# Shaping a minibinder against a DUF4160 domain

The binder covers a patch of strands and adjoining loops on a DUF4160 domain-containing protein from Rhodospirillales. The strands display aromatic and aliphatic side chains, several alanines and a lysine, while the loops add further rings, glycines and aspartates. The binder, a 91-residue minibinder, faces this surface with four strands of its own.

Target sequence: MPTIEDFGSFKIYMYFGDHNPPHIHVIGADFAAKIRLLDAEVFAGKLPGKIGKQACAYVVTHKDRLMAIWQDYNG

Starting binder: DVFTEKQLKEVERKVKKLFKKYGVKLSNVFFRVDGNDLNVYVFDKKGDHVAFLVKKERIDGKDVLFIIMNVSGIDLDLAEEVREILEKILQ

Predicted structure:
């Protein structure tokens, strides 16, 4: 299932068949960005500051679980 | 540019018409261009979506277009027709 977490104003997704590096997609009403799992950095697109902090913090907190999902989807 | 603004606008126009044809209320079409890669996200008003990873790679001296589809709640026939729009316009 692509939806990983729902924060109301944005959602976090992970897709199968995606290319490395391991990453998630952060998508809201008028933005889309990608966050690299290993260092929790936005490497494509831009996020509003508050949403960016929240999404990057989510990646830091859940890194091991997100990497496991990545391997299941793309390993 | 590997994917032009004109191409992306035409994709959006055709996707809008297609959703109308299916009686499905479109919420948004997002594009994220990242070099030779393109992400396309198509959301309905219920929050269901289909996402595409579109890659253009040079293989054996030729440009090749790859499209990977991830469906989350969108009707599969509708999602496949969106994929066909992408294939025709972005090749």
């Amino acid at each position: 299932m692509p939806t990983i977490e729902d924060f109301g104003s944005f959602k976090i997704y992970m897709y199968f068949g995606d290319h490395n590096p391991p990453h998630i997609h952060v998508i809201g009403a008028d933005f889309a960005a990608k966050i690299r799992l290993l260092d929790a950095e936005v490497f494509a697109g831009k996020l509003p500051g508050k949403i960016g902090k929240q999404a990057c913090a989510y990646v830091v907190t859940h890194k091991d679980r997100l990497m496991a999902i990545w391997q299941d989807y793309n390993g | 540019d590997v994917f032009t603004e004109k191409q992306l606008k035409e994709v959006e126009r055709k996707v809008k018409k297609l959703f109308k044809k299916y009686g499905v209320k479109l919420s948004n079409v997002f594009f994220r261009v990242d070099g030779n890669d393109l992400n396309v996200y198509v959301f309905d008003k219920k929050g269901d979506h289909v996402a595409f990873l579109v890659k253009k790679e040079r293989i054996d001296g030729k440009d090749v277009l790859f499209i990977i589809m991830n469906v989350s709640g969108i009707d599969l026939d509708l999602a496949e027709e969106v994929r066909e729009i992408l294939e025709k316009i972005l090749q």

Every structure and every effect on binding here is a computed estimate, and none is measured. Each variant is made from the working design, the best binder so far, and compared with it. Substitutions are always in the binder, and target residues are identified as such.

## The aromatic center and its rim

Binder Y41 lies against target Y15, H25, I27 and A32 and hydrogen bonds to that histidine. N70 touches target Y15 and F16, bonding to the latter's backbone, and S72 meets target P2. Is Y41W+N70V+S72M a gain or a loss for binding?

A large predicted loss. The variant has no reliable modelled placement on the target. Crowding or lost hydrogen bonds could be responsible, but the three effects cannot be separated.

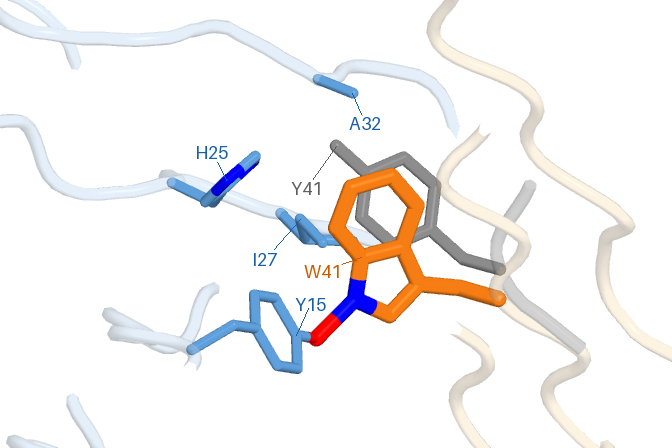
Y41W beside target Y15, H25, I27 and A32, with the old side chain gray, the new one orange and target residues blue. Dashes in these pictures mark polar contacts in a single prediction; the text counts only contacts that most of the models share.

N28 hydrogen bonds to the backbone of target A29, I68 grazes target F16 and G17, and N70 holds the backbone of target F16. What does N28A+I68M+N70I do to the strength of the complex?

It is predicted to weaken it greatly, leaving the binder's position uncertain. Neither alanine nor isoleucine can replace an asparagine's side-chain hydrogen bond, which may be the cost.

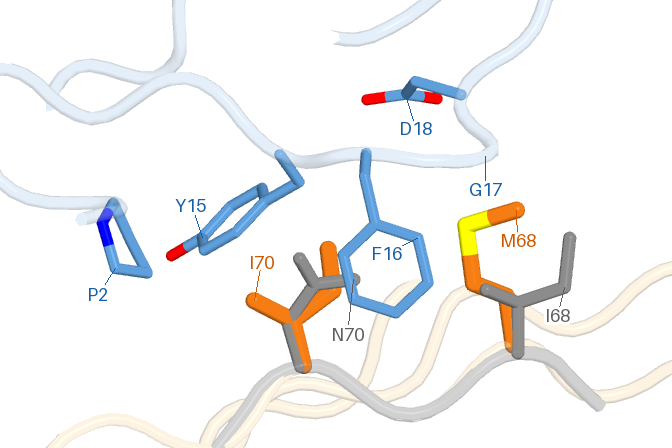
N70I and I68M, laid onto the earlier design's pose, near target Y15, F16 and G17.

R32 rests on target G45, binder F43 covers target Y13 and I27, and M69 has no lasting contact. Is R32K+F43N+M69R likely to strengthen binding?

No, predicted binding is far weaker, and no dependable complex emerges. Losing the aromatic ring may matter, or the new arginine may disturb the binder's own fold.

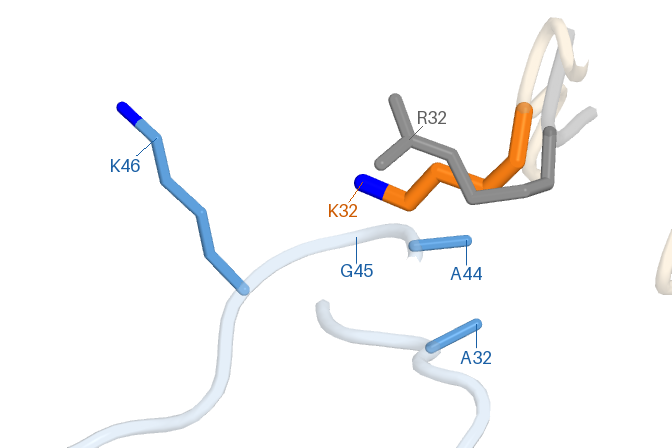
R32K near target A32, A44 and G45.

N28 bonds to the backbone of target A29, N39 bonds to target K34, and S72 touches target P2. Would N28K+N39S+S72F bind more weakly than the working design, or more strongly?

More strongly, by prediction, and all three substitutions are carried forward. K28 bonds to the backbone of target G28, S39 keeps the bond to target K34, and F72 reaches target P2 and Y15. R32 also gains a bond to the backbone of target A32. The broader packing may help, though no single substitution can take the credit.

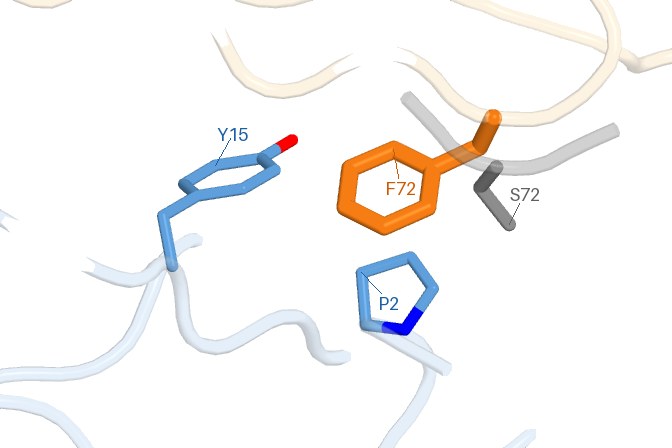
S72F beside target P2 and Y15.

## The target loop from Y15 to H19

D34 skims target F43 and A44, A51 sits against target Y15, and L53 touches target Y15 and D18. If we make D34E+A51L+L53V, do we lose affinity?

Yes, predicted affinity falls steeply, and the binder cannot be placed with confidence. One possibility is that leucine is too large for the space alanine fills.

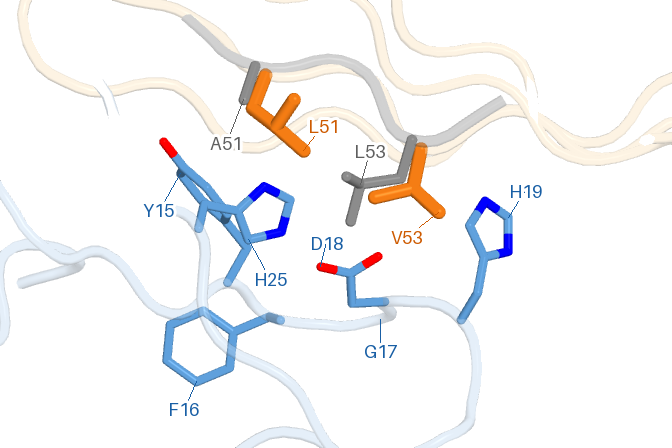
L53V and A51L near target Y15, D18 and H19.

K55 leans on target H19, N70 touches target Y15 and bonds to the backbone of target F16, and F72 covers target P2 and Y15. Does K55R+N70L+F72W bring a gain or a loss?

A heavy computed loss, with no trustworthy arrangement of the pair. Every variant replacing N70 so far fares badly, which suggests its hydrogen bond matters, although other substitutions accompany each replacement.

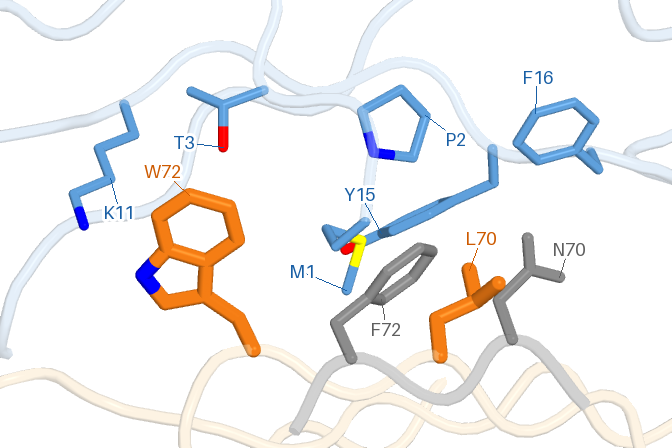
F72W and N70L near target P2, Y15 and F16.

F66 makes no consistent contact, while F72 lies on target P2 and Y15. What does F66E+F72Q do to the strength of the complex?

It strengthens the modelled complex, and both substitutions join the working design. E66 hydrogen bonds to target H19, and Q72 stays on target P2 while bonding to target T3. Polar side chains may suit these edges better than phenylalanines do.

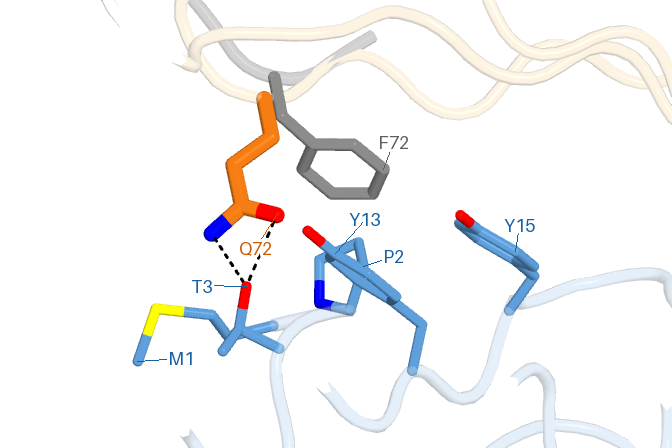
F72Q near target P2, T3 and Y15.

N70 still touches target Y15 and bonds to the backbone of target F16. Is N70W alone likely to strengthen binding?

No, it is expected to weaken it severely, and the binder finds no convincing position. This isolates position 70, where a compact amide able to bond to the loop's backbone seems to fit as hydrophobic side chains do not.

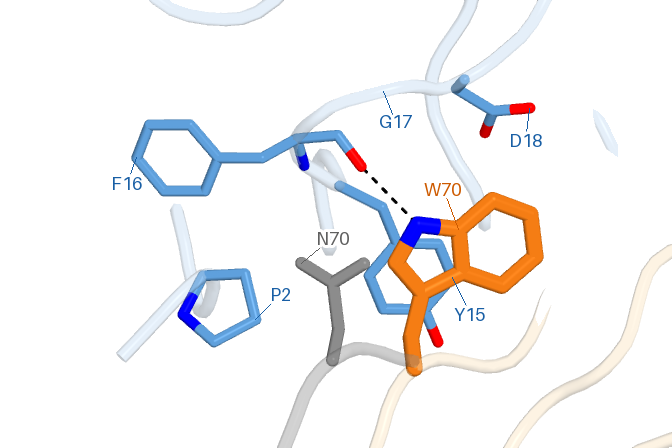
N70W beside target Y15, F16 and G17.

## The surface around target A32

Binder F30 contacts target I27, D30 and A32. Would F30L bind more weakly than the working design, or more strongly?

Far more strongly, the prediction says, so L30 is kept. Leucine touches only target D30, while binder D34 gains a salt bridge to target K34. The local contacts do not explain so large a gain; perhaps the smaller side chain lets the surfaces settle together.

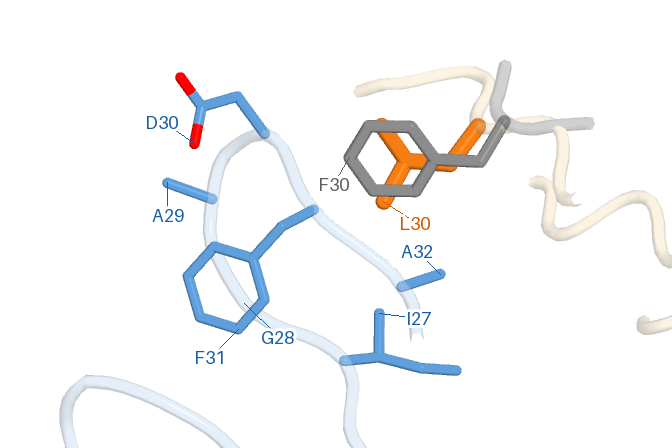
F30L near target I27, D30 and A32.

Binder R32 stretches over target A32, A44 and G45. If we make R32V, do we lose affinity?

No, predicted affinity rises, and V32 is carried forward. It contacts target A32, K34 and A44, while K28 now touches target A29 and L30 reaches target A32. The D34 salt bridge goes, as does a bond from Q72 to the backbone of target T3. Valine favors strands and plausibly suits this alanine-rich patch better than a long, charged side chain beside a lysine.

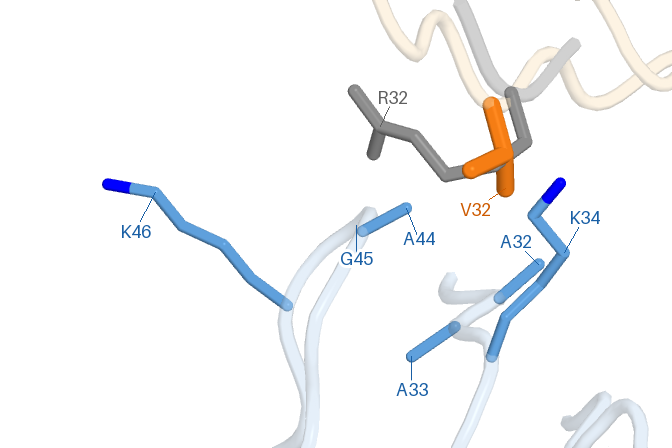
R32V near target A32, K34 and A44.

## Target H19 and the neighboring rings

L53 lies against target Y15 and D18. Is L53R a gain or a loss for binding?

A predicted loss. R53 forms a salt bridge with target D18 and touches target H19, and S39 regains its bond to target K34. However, Y41 loses target Y15, K55 loses target H19, and Q72 loses its bond to target T3. The new charge pair apparently fails to repay that disruption.

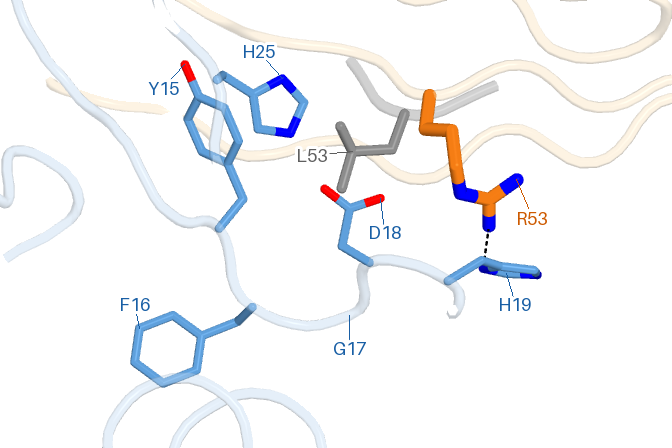
L53R beside target Y15, D18 and H19.

D37 now only brushes target H19, to which E66 hydrogen bonds. What does D37T+E66A do to the strength of the complex?

Nothing notable in the prediction, so the working design stays. T37 lightly touches target H19 and K34, and A66 has no stable contact. The bond from E66 seems to contribute little.

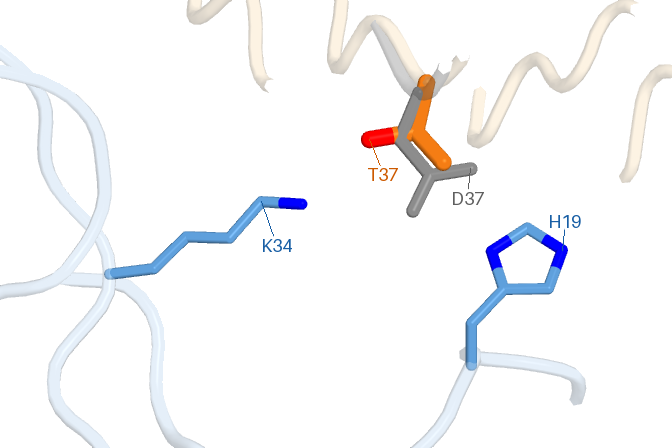
D37T near target H19 and K34.

Y41 spans target Y15, H25, I27 and A32, binder F43 covers target Y13 and I27, and K55 meets target H19. Is Y41L+F43Y+K55H likely to strengthen binding?

No, modelled binding weakens. Y43 bonds to target Y13 and still touches target I27, H55 stays on target H19, and the D34 salt bridge returns. But L41 reaches only target Y15 and I27, so the lost packing and hydrogen bond at target H25 are a plausible cause.

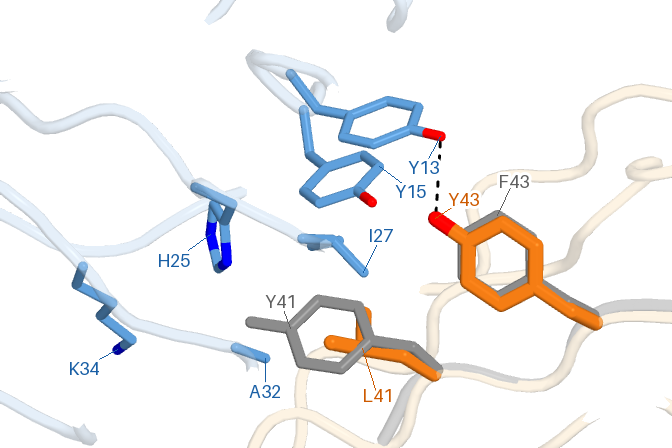
Y41L and F43Y near target Y13, Y15, H25 and I27.

A51 rests on target Y15. Would A51P bind more weakly than the working design, or more strongly?

Far more weakly, by prediction. P51 touches target M1 and Y15, and K28 and D34 gain contacts, yet L30, F43 and N70 lose their packing on target A32, Y13 and Y15, respectively. Proline lacks a backbone NH and probably distorts the strand, shifting the wider interface.

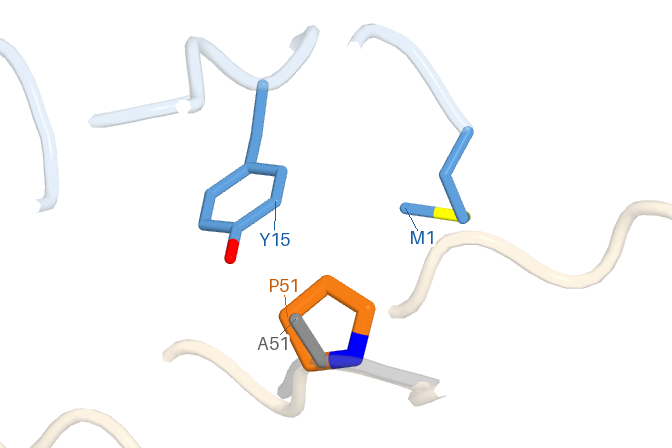
A51P beside target M1 and Y15.

V32 contacts target A32, K34 and A44, while Y41 sits among target Y15, H25, I27 and A32, bonded to the histidine. If we make V32L+Y41W, do we lose affinity?

Yes, computed affinity falls. Both larger residues keep their packing partners, L32 adds target A33, and the D34 salt bridge forms. However, W41 bonds to target Y15 instead of target H25, K28 leaves target A29, and L30 leaves target A32. The extra bulk may prop the first strand away from the target.

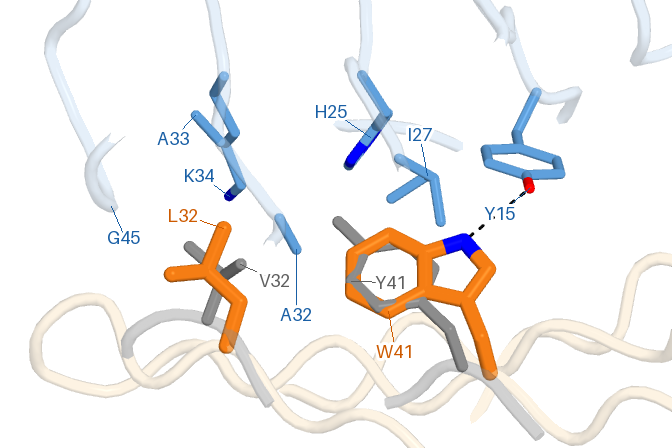
Y41W and V32L near target Y15, H25, A32 and K34.

## The polar edges

E66 hydrogen bonds to target H19. Is E66I a gain or a loss?

Seemingly neither: predicted binding is about level, and E66 stays. I66 makes no persistent contact, which agrees with the alanine variant in suggesting that this bond is dispensable.

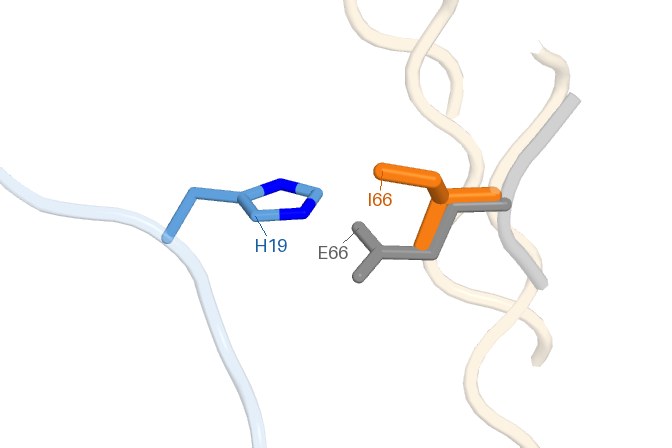
E66I near target H19.

Q72 hydrogen bonds to target T3. What does Q72N do to the strength of the complex?

Its modelled strength hardly changes, and Q72 is retained. The shorter N72 gives up the bond and rests on target P2, apparently an even trade.

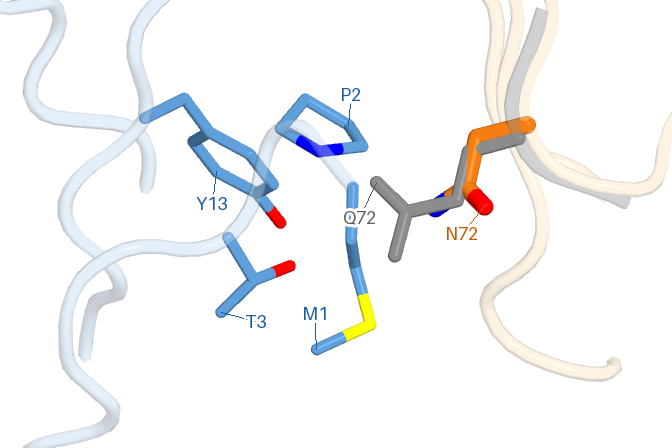
Q72N near target P2 and T3.

K55 lies along target H19. Is K55I likely to strengthen binding?

No, it is predicted to weaken it. I55 has no lasting hold on the target. Although K28, V32 and D34 pick up contacts, K28, L30 and A51 lose their packing on target A29, A32 and Y15, respectively. A short, branched side chain probably cannot reach the histidine.

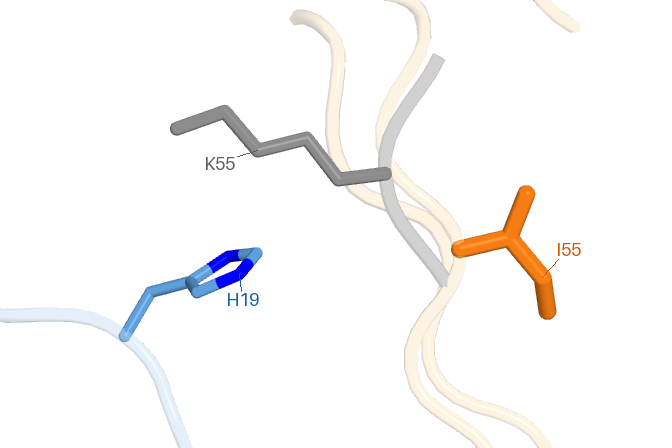
K55I near target H19.

Binder D34 touches target A44. Would D34N bind more weakly than the working design, or more strongly?

Probably neither; the predictions are roughly equal, and D34 stays. N34 keeps the same contact and S39 bonds to target K34, so a negative charge here appears unnecessary.

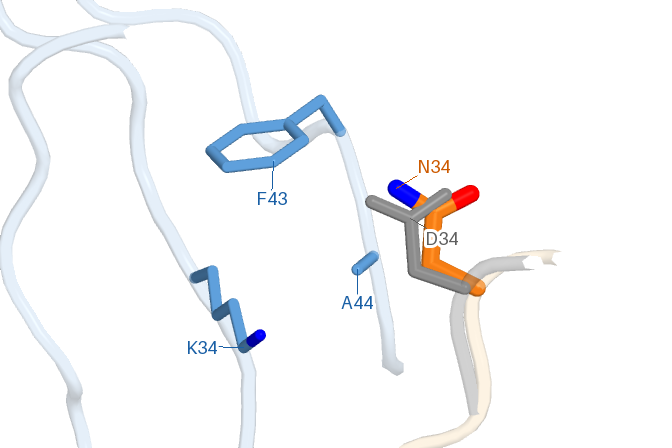
D34N near target K34, F43 and A44.

## The whole interface

The best design overall carries N28K+F30L+R32V+N39S+F66E+S72Q. It is predicted to bind far better than the start, with a confidently modelled interface.

Final binder: DVFTEKQLKEVERKVKKLFKKYGVKLSKVLFVVDGNDLSVYVFDKKGDHVAFLVKKERIDGKDVLEIIMNVQGIDLDLAEEVREILEKILQ

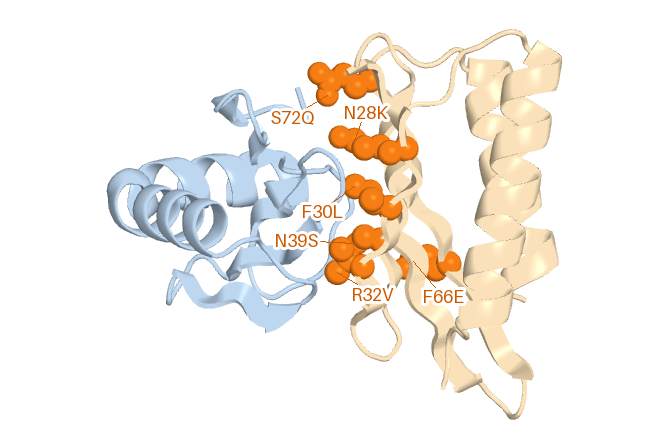
The final complex, with the target pale blue, the binder pale orange and side chains that differ from the start as orange spheres.

The predictions favor modest aliphatic side chains, L30 and V32, over the surface around target A32, and asparagine at 70 to bond to the backbone of target F16. They also favor small A51 against target Y15, leucine at 53, and a side chain at 55 that reaches target H19, as lysine does. In the center, binder Y41, F43 and H49 meet the target's rings and its I27, although the first two are varied only in combination and H49 is untested. Positions 34, 66 and 72 tolerate some change.

The predictions disfavor hydrophobic replacements for N70, proline at 51, arginine at 53, isoleucine at 55, and the larger original residues at 30 and 32. An added salt bridge or hydrogen bond seems to offer little when it comes at the expense of packing across the sheet.